How can one small protein cover a surface of oily phenylalanine, leucine and methionine side chains while satisfying the charged and polar groups among them? That is the problem at this site on a DNA-binding MarR family transcriptional regulator from Nonomuraea.

Target sequence: MSSDPPGFELPLRLFMGFRMIIDELHAELARQGHPDVRPMHGFVMQAVGPHGTTAVDLGRTLGVSKQAAGKTIDTLERLGYVERSTDPADSRRKIVKLTPHGIDALMKSAAIFDDLRRTWSHTLGEDRLRALEEDLRTMTPPDFFRLDIPGWFGGL

Starting minibinder, 68 residues: MKKLSTDEYVEKVLKKLKKEFEKKGKEKYYKIAKDNIRWLQDNFGDNPEFFENILEEFVKIYENIIKS

Computed backbone of the complex, before any changes:
């Protein structure tokens, strides 16, 4: 009989698991034509969403100021992942939308996550992986970080 | 008042953790903490506000190790 692990091991293992997944995602994204996408960029592009957003709303979603959100939008625009356009209802306001390059990065990310899940299923078994996913869902806010990126664009 | 740069903030955090881990004889966890904090900085540090919010929560893991 093994004793219970120290309580701090759980958050450390969750974080290290997150690191492994994120590093693998970005290594594969680089091979698929997105070598400059970083994890922060992915979170921001997901928050921009299929209909776009403003810097104010993006800041609210990410828990940062409008100015901090603006800096990341500037970087993504320079990299070709988002674009700004004038709001037709308010010419002083800019709407940030994903470009086709940004949509491609998010669609490829979703597919790479599916591949990573299959690798984990092969090692753990499907039943154990599903149990892990359900336990994490139980312990986290419902739908807080769940994104259905293929469904945004009608293709999956 | 002038804010610390992201690099300066990280070094301040690491200095504090190193001292606390050494005081408790838990130096091996400092190396793990440093590596993970550098990883966070490398991947999220280009938005200092977002990174600092994450770092604040992440440091709590190591504070719990220090207390245990």
């Amino acid at each position: 009989m093994s004793s219970d692990p120290p309580g701090f091991e759980l958050p450390l293992r969750l974080f290290m698991g997150f690191r492994m997944i994120i590093d693998e995602l970005h290594a594969e994204l680089a091979r698929q034509g997105h070598p400059d996408v970083r994890p922060m960029h992915g979170f921001v592009m997901q928050a921009v969403g299929p209909h776009g957003t403003t810097a104010v709303d993006l800041g609210r979603t990410l828990g940062v100021s409008k100015q901090a959100a603006g800096k990341t939008i500037d970087t993504l625009e320079r990299l070709g992942y988002v674009e700004r356009s004038t709001d037709p209802a308010d010419s002083r306001r800019k709407i940030v939308k994903l470009t086709p390059h940004g949509i491609d990065a998010l669609m490829k990310s979703a597919a790479i996550f599916d591949d990573l899940r299959r690798t984990w299923s092969h090692t753990l078994g499907e039943d154990r992986l599903r149990a892990l996913e359900e336990d994490l869902r139980t312990m986290t806010p419902p739908d807080f970080f769940r994104l259905d990126i293929p469904g945004w664009f009608g293709g999956l | 008042m002038k804010k610390l740069s992201t690099d300066e903030y990280v070094e301040k955090v690491l200095k504090k953790l190193k001292k606390e881990f050494e005081k408790k004889g838990k130096e091996k966890y400092y190396k793990i903490a440093k590596d993970n904090i550098r990883w966070l900085q490398d991947n999220f540090g280009d938005n200092p506000e977002f990174f600092e919010n994450i770092l604040e929560e992440f440091v709590k893991i190591y504070e719990n190790i220090i207390k245990s």

All structures and outcomes here are computed rather than measured, and each change in binding reflects how a structure prediction model scores that variant's interface. Each design makes substitutions in the best binder so far, the incumbent, and is compared with it.

## Design 1: position 53

What happens with arginine in place of Asn53, in the binder's third helix?

Prediction: The design is inferior by the score. Arginine keeps asparagine's hydrogen bond to the backbone of target Gly63 and also rests against that residue, so the contacts do not explain the loss.

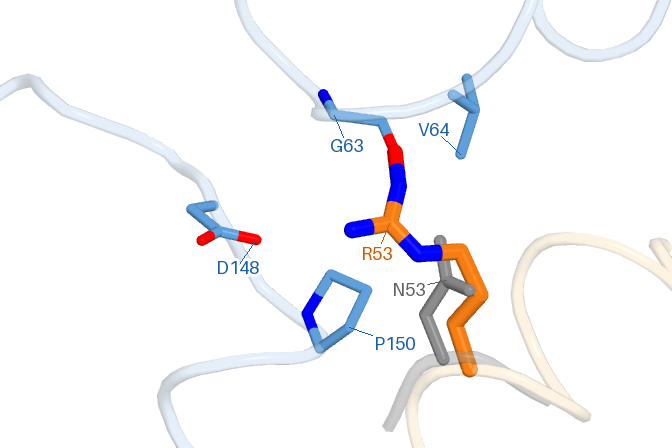
Arginine in place of Asn53 near target Gly63 and Val64, with the old side chain gray, the new one orange and target residues blue. These views use one predicted model apiece and draw its polar contacts as dashes; only those that persist from model to model count as bonds in the text.

## Design 2: position 68

What about leucine in place of Ser68, at the binder's tail?

Prediction: By the score, this is inferior. Serine grazes target Phe8, whereas leucine finds no lasting partner, perhaps leaving an oily group exposed.

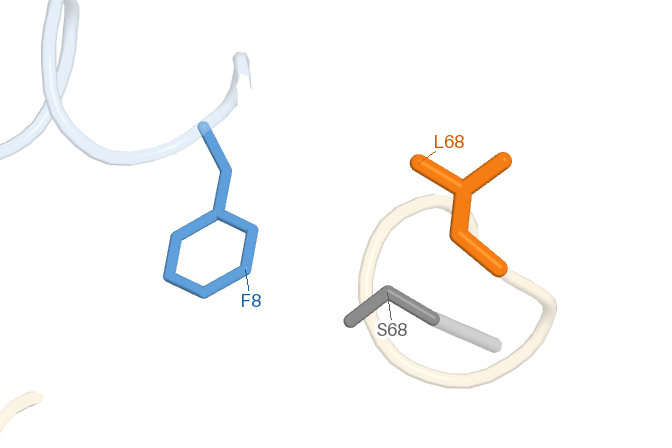
Leucine in place of Ser68, with target Phe8.

## Design 3: positions 53 and 58

How does the third helix fare with arginine in place of Asn53 and leucine in place of Phe58?

Prediction: The pair is superior by the score and becomes the incumbent. Arg53 hydrogen-bonds to the target backbone at Leu62 as well as Gly63, while Leu58 keeps phenylalanine's contact with target Phe15. Since arginine alone loses, leucine makes the difference in this pairing, possibly through an easier fit.

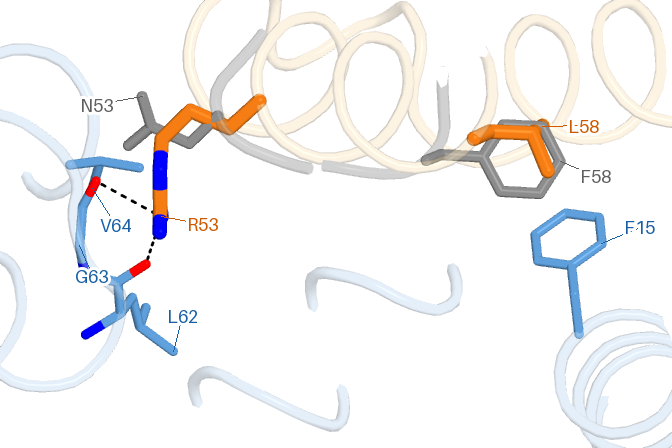
Arginine in place of Asn53 and leucine in place of Phe58, with target Phe15, Leu62 and Gly63.

## Design 4: positions 32 and 58

What follows from tryptophan in place of both Ile32, in the second helix, and Leu58?

Prediction: The result is far inferior by the score. Both rings meet target Leu12, and Trp58 still touches target Phe15. The added contacts do not explain the decline, though bulk at either position may strain the fit.

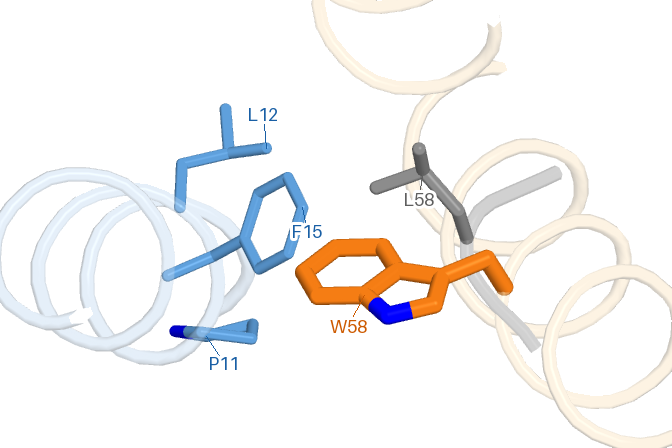
Tryptophan in place of Leu58, with target Pro11, Leu12 and Phe15.

## Design 5: position 39

What does phenylalanine in place of Trp39 do to the second helix?

Prediction: It makes the design far inferior by the score. Tryptophan spans target Phe15, Phe18, Arg19, Ile22 and Asp23, and hydrogen-bonds to Asp23. Phenylalanine is smaller and lacks the ring NH, which may be why the variant cannot be placed reliably on the target.

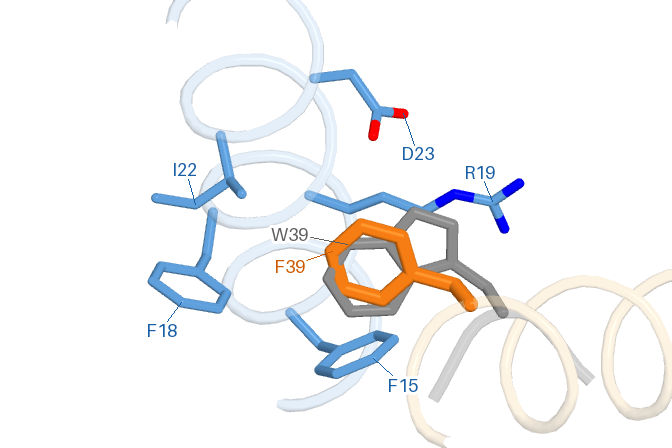
Phenylalanine in place of Trp39, with target Phe15, Phe18, Arg19, Ile22 and Asp23.

## Design 6: position 43

And serine in place of Asn43, one turn further along?

Prediction: Superior by the score, this design is the new incumbent. Serine keeps the contact with target Pro39, and its backbone gains a hydrogen bond to that of target Met40. The smaller side chain may let the main chains draw closer. Binder Asn47 and Ser68 also gain contacts, with target Ala68 and Phe8 respectively.

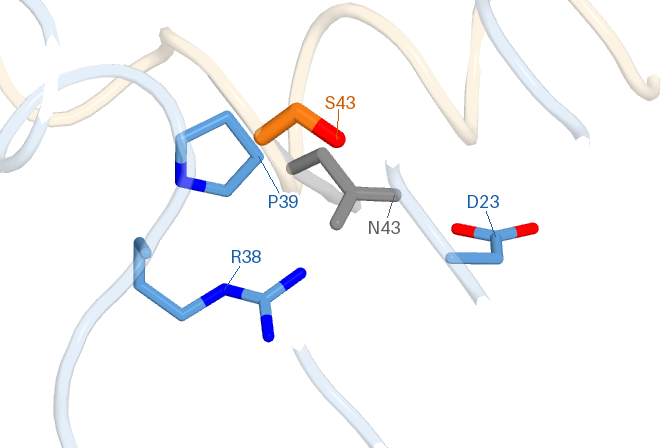
Serine in place of Asn43, with target Asp23, Arg38 and Pro39.

## Design 7: positions 35 and 47

What comes of tyrosine in place of Asp35, in the second helix, with valine in place of Asn47, in the following loop?

Prediction: The score marks this as inferior. A salt bridge to target Arg19 gives way to simple packing, and valine touches target Met40 and Thr72 without asparagine's hydrogen bonds to Ala68 and Thr72. Either polar loss could be responsible.

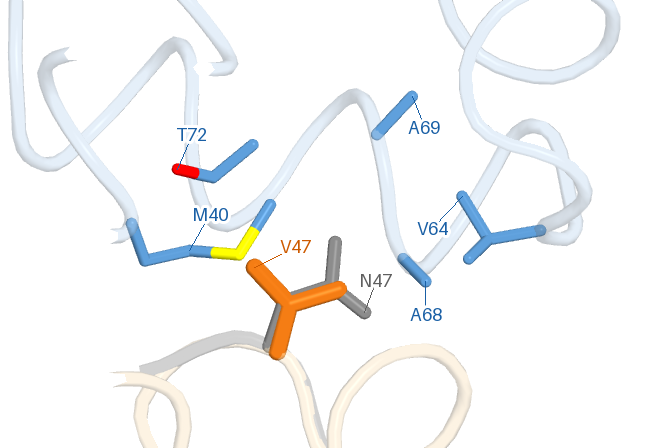
Valine in place of Asn47, with target Met40, Ala68 and Thr72.

## Design 8: position 44

How does tryptophan in place of Phe44, late in the second helix, compare?

Prediction: It is far inferior by the score. The larger ring retains target Pro39, Met40 and Phe43 but loses Phe18. Binder Leu40 leaves target Phe15, and hydrogen bonds to the target backbone at Met40 and Leu62 vanish, suggesting that the binder shifts.

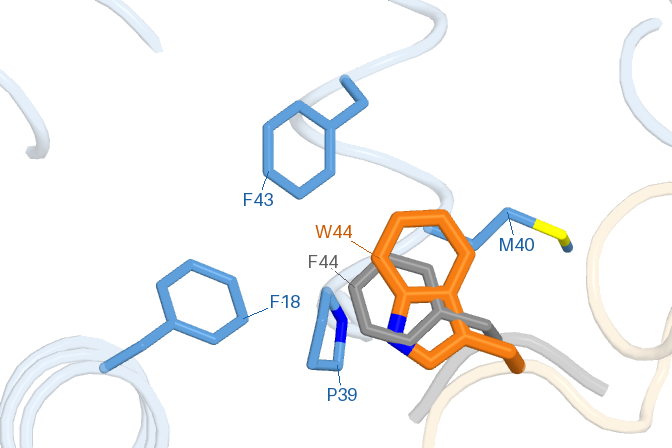
Tryptophan in place of Phe44, with target Phe18, Pro39, Met40 and Phe43.

## Design 9: positions 36, 44 and 68

What if the binder has tyrosine in place of Asn36, isoleucine in place of Phe44 and asparagine in place of Ser68?

Prediction: By the score, the trio is far inferior. In the incumbent, Asn36 on the second helix touches target Phe15 and hydrogen-bonds to Arg19, Phe44 occupies its nonpolar patch, and Ser68 meets target Phe8. The variant has no dependable modelled arrangement, so the cause stays unresolved.

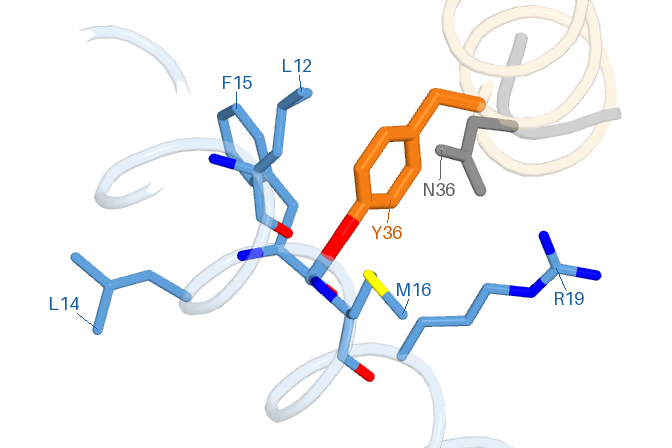
Tyrosine in place of Asn36, with target Phe15, Met16 and Arg19.

## Design 10: positions 40, 47 and 53

What results from isoleucine in place of Leu40, histidine in place of Asn47 and asparagine in place of Arg53?

Prediction: Together they are far inferior by the score. Ile40 keeps the second helix against target Phe15. His47 touches more of the target and still bonds to its Thr72, but hydrogen bonds to the target backbone at Met40, Leu62, Gly63 and Ala68 disappear. Those losses may outweigh the added packing, though no single substitution can be blamed.

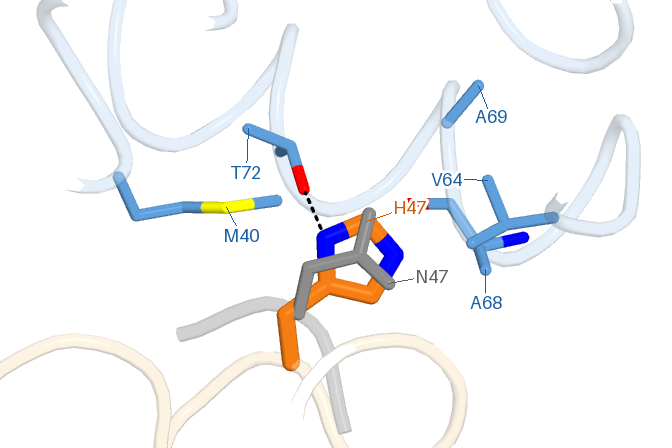
Histidine in place of Asn47, with target Met40, Val64, Ala68 and Thr72.

## Design 11: positions 46 and 50

How about glutamate in place of Asp46, in the loop, with tryptophan in place of Phe50, in the third helix?

Prediction: This pair proves inferior by the score. Glutamate hydrogen-bonds to target His41 and Thr75, which aspartate only brushes, and tryptophan extends the contact with target Met40 and Val64 to Phe43 and Leu62. However, binder Asn47 loses its hydrogen bonds and Leu40 its packing, which may cost more than is gained.

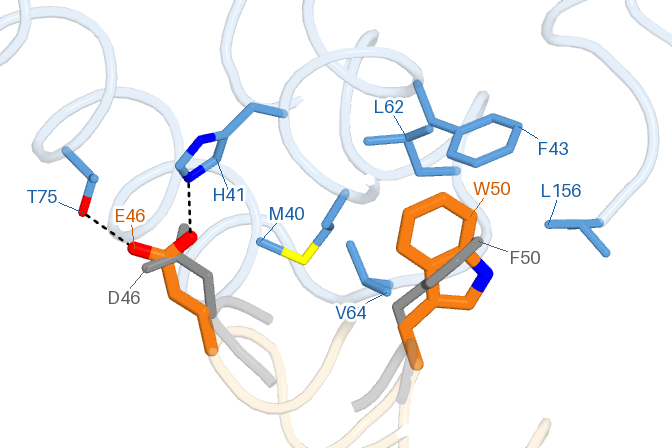
Glutamate in place of Asp46 and tryptophan in place of Phe50, with target Met40, His41, Phe43, Leu62 and Thr75.

## Design 12: positions 44, 61 and 64

What is the effect of methionine in place of Phe44, leucine in place of Ile61 and aspartate in place of Asn64?

Prediction: The design is far inferior by the score. Methionine loses target Phe18 and Pro39, while on the third helix Leu61 loses target Leu12 and Asp64 has no stable partner. The bonds to the target backbone lost in design 8 go too, hinting at position 44 without isolating it.

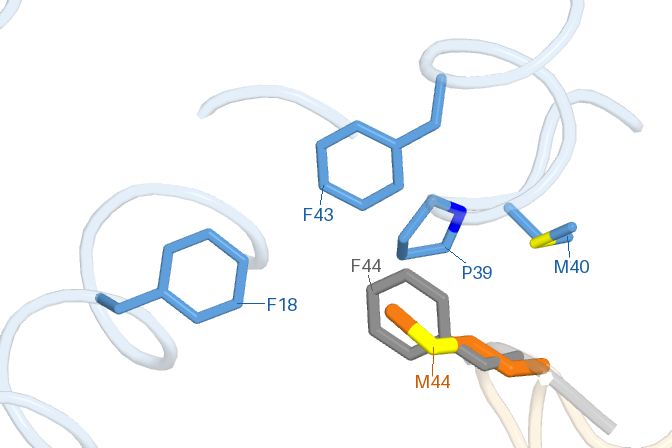
Methionine in place of Phe44, with target Phe18, Pro39, Met40 and Phe43.

## Design 13: positions 32, 54 and 64

What happens with leucine in place of both Ile32 and Ile54, plus glycine in place of Asn64?

Prediction: The score rates this superior, and all three substitutions enter the incumbent. Leu32 settles against target Leu12, where isoleucine has no lasting contact. Position 54 stays clear of the target, and position 64 still only skims target Phe8. The new packing is a plausible cause, but it is not tested alone.

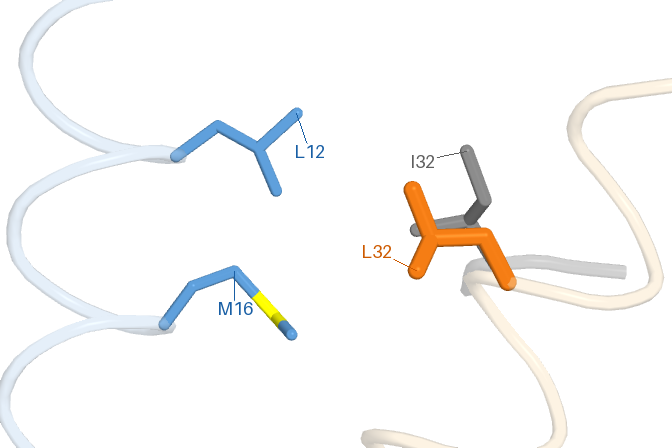
Leucine in place of Ile32, with target Leu12 and Met16.

## Design 14: positions 35 and 46

Where do leucine in place of Asp35 and glutamate in place of Asp46 lead?

Prediction: They give a far inferior design by the score. Glutamate keeps a hydrogen bond to target His41 and adds one to Thr75, but position 35 loses its bond to target Arg19, as does binder Asp42 to target Arg38. Removing an acid beside Arg19 may hurt, although the substitutions cannot be separated.

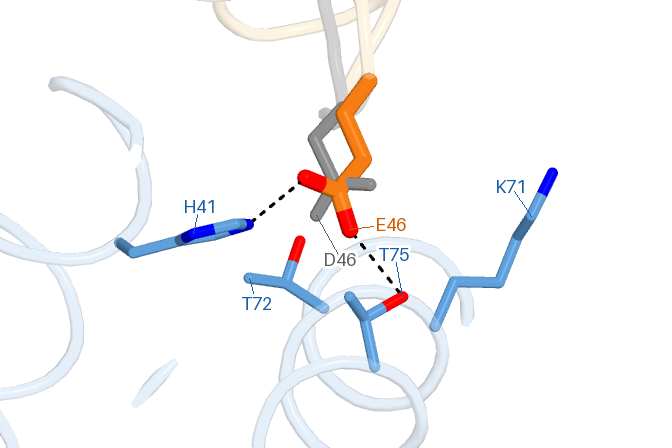
Glutamate in place of Asp46, with target His41, Thr72 and Thr75.

## Design 15: position 65

How does valine in place of Ile65, late in the third helix, fare?

Prediction: It is about level by the score, and the incumbent stays. Both branched side chains lie against target Phe8, so the extra carbon seems dispensable. Binder Leu32 also reaches target Met16, without evident benefit.

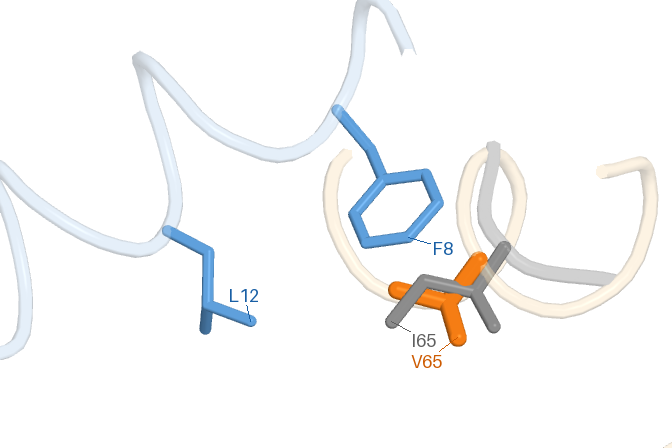
Valine in place of Ile65, with target Phe8 and Leu12.

## Design 16: position 41

What about glutamate in place of Gln41, in the second helix?

Prediction: The score is essentially unchanged, so glutamine remains. Neither residue engages the target steadily, which probably explains why the added charge matters little.

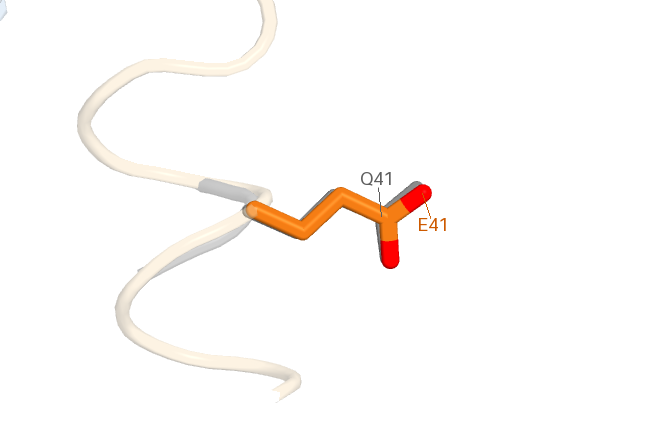
Glutamate in place of Gln41, with no target residue near enough to draw.

## Design 17: position 49

What does threonine in place of Glu49 do, early in the third helix?

Prediction: This design is inferior by the score. Glutamate lies along target Val64 and Ala68 and hydrogen-bonds to the side chain and backbone of target Ser65. Threonine keeps only the Val64 contact, probably for lack of reach.

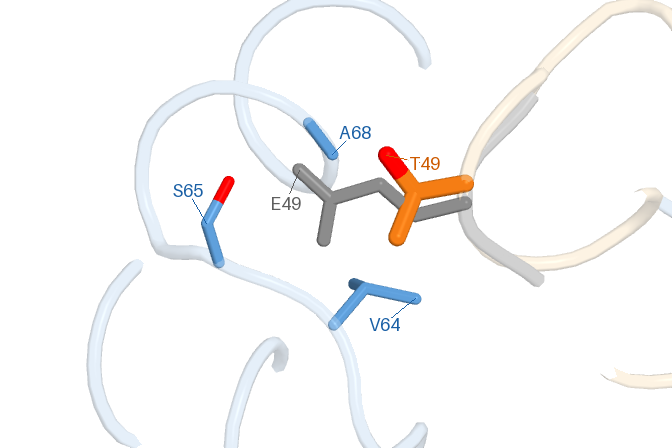
Threonine in place of Glu49, with target Val64, Ser65 and Ala68.

## What this target asks of a binder

The overall best is design 13, carrying Leu32, Ser43, Arg53, Leu54, Leu58 and Gly64. It is far superior to the start by the score, and its interface is predicted with confidence.

Final sequence: MKKLSTDEYVEKVLKKLKKEFEKKGKEKYYKLAKDNIRWLQDSFGDNPEFFERLLEELVKIYEGIIKS

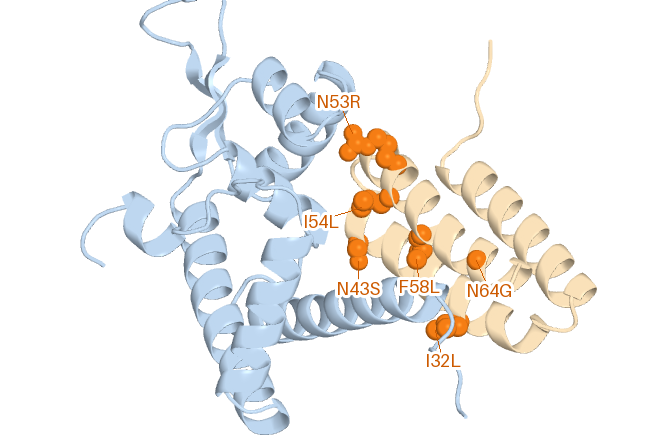
The final complex, with the target pale blue, the binder pale orange and side chains that differ from the start as orange spheres.

The predictions favor an aromatic core on the binder's second helix: tryptophan at 39, reaching from target Phe15 to Asp23, and phenylalanine at 44, against target Phe18, Pro39, Met40 and Phe43. Around it they favor a small serine at 43 and medium aliphatic side chains at 32, 58, 61 and 65, covering the target's nonpolar stretch from Phe8 to Phe15.

They also favor keeping polar partners, including the long binder Glu49 for target Ser65. Combined substitutions suggest the same, less directly, for binder Asp35 and Asn36 beside target Arg19, and for binder Asn47 beside target Ala68 and Thr72. Arginine at 53 is supported only alongside Leu58.

The changes to avoid, by these predictions, are shrinking binder residues 39 or 49, replacing the ring at 44, and trading hydrogen bonds for bulk. Several designs touch more of the target and are still inferior by the score.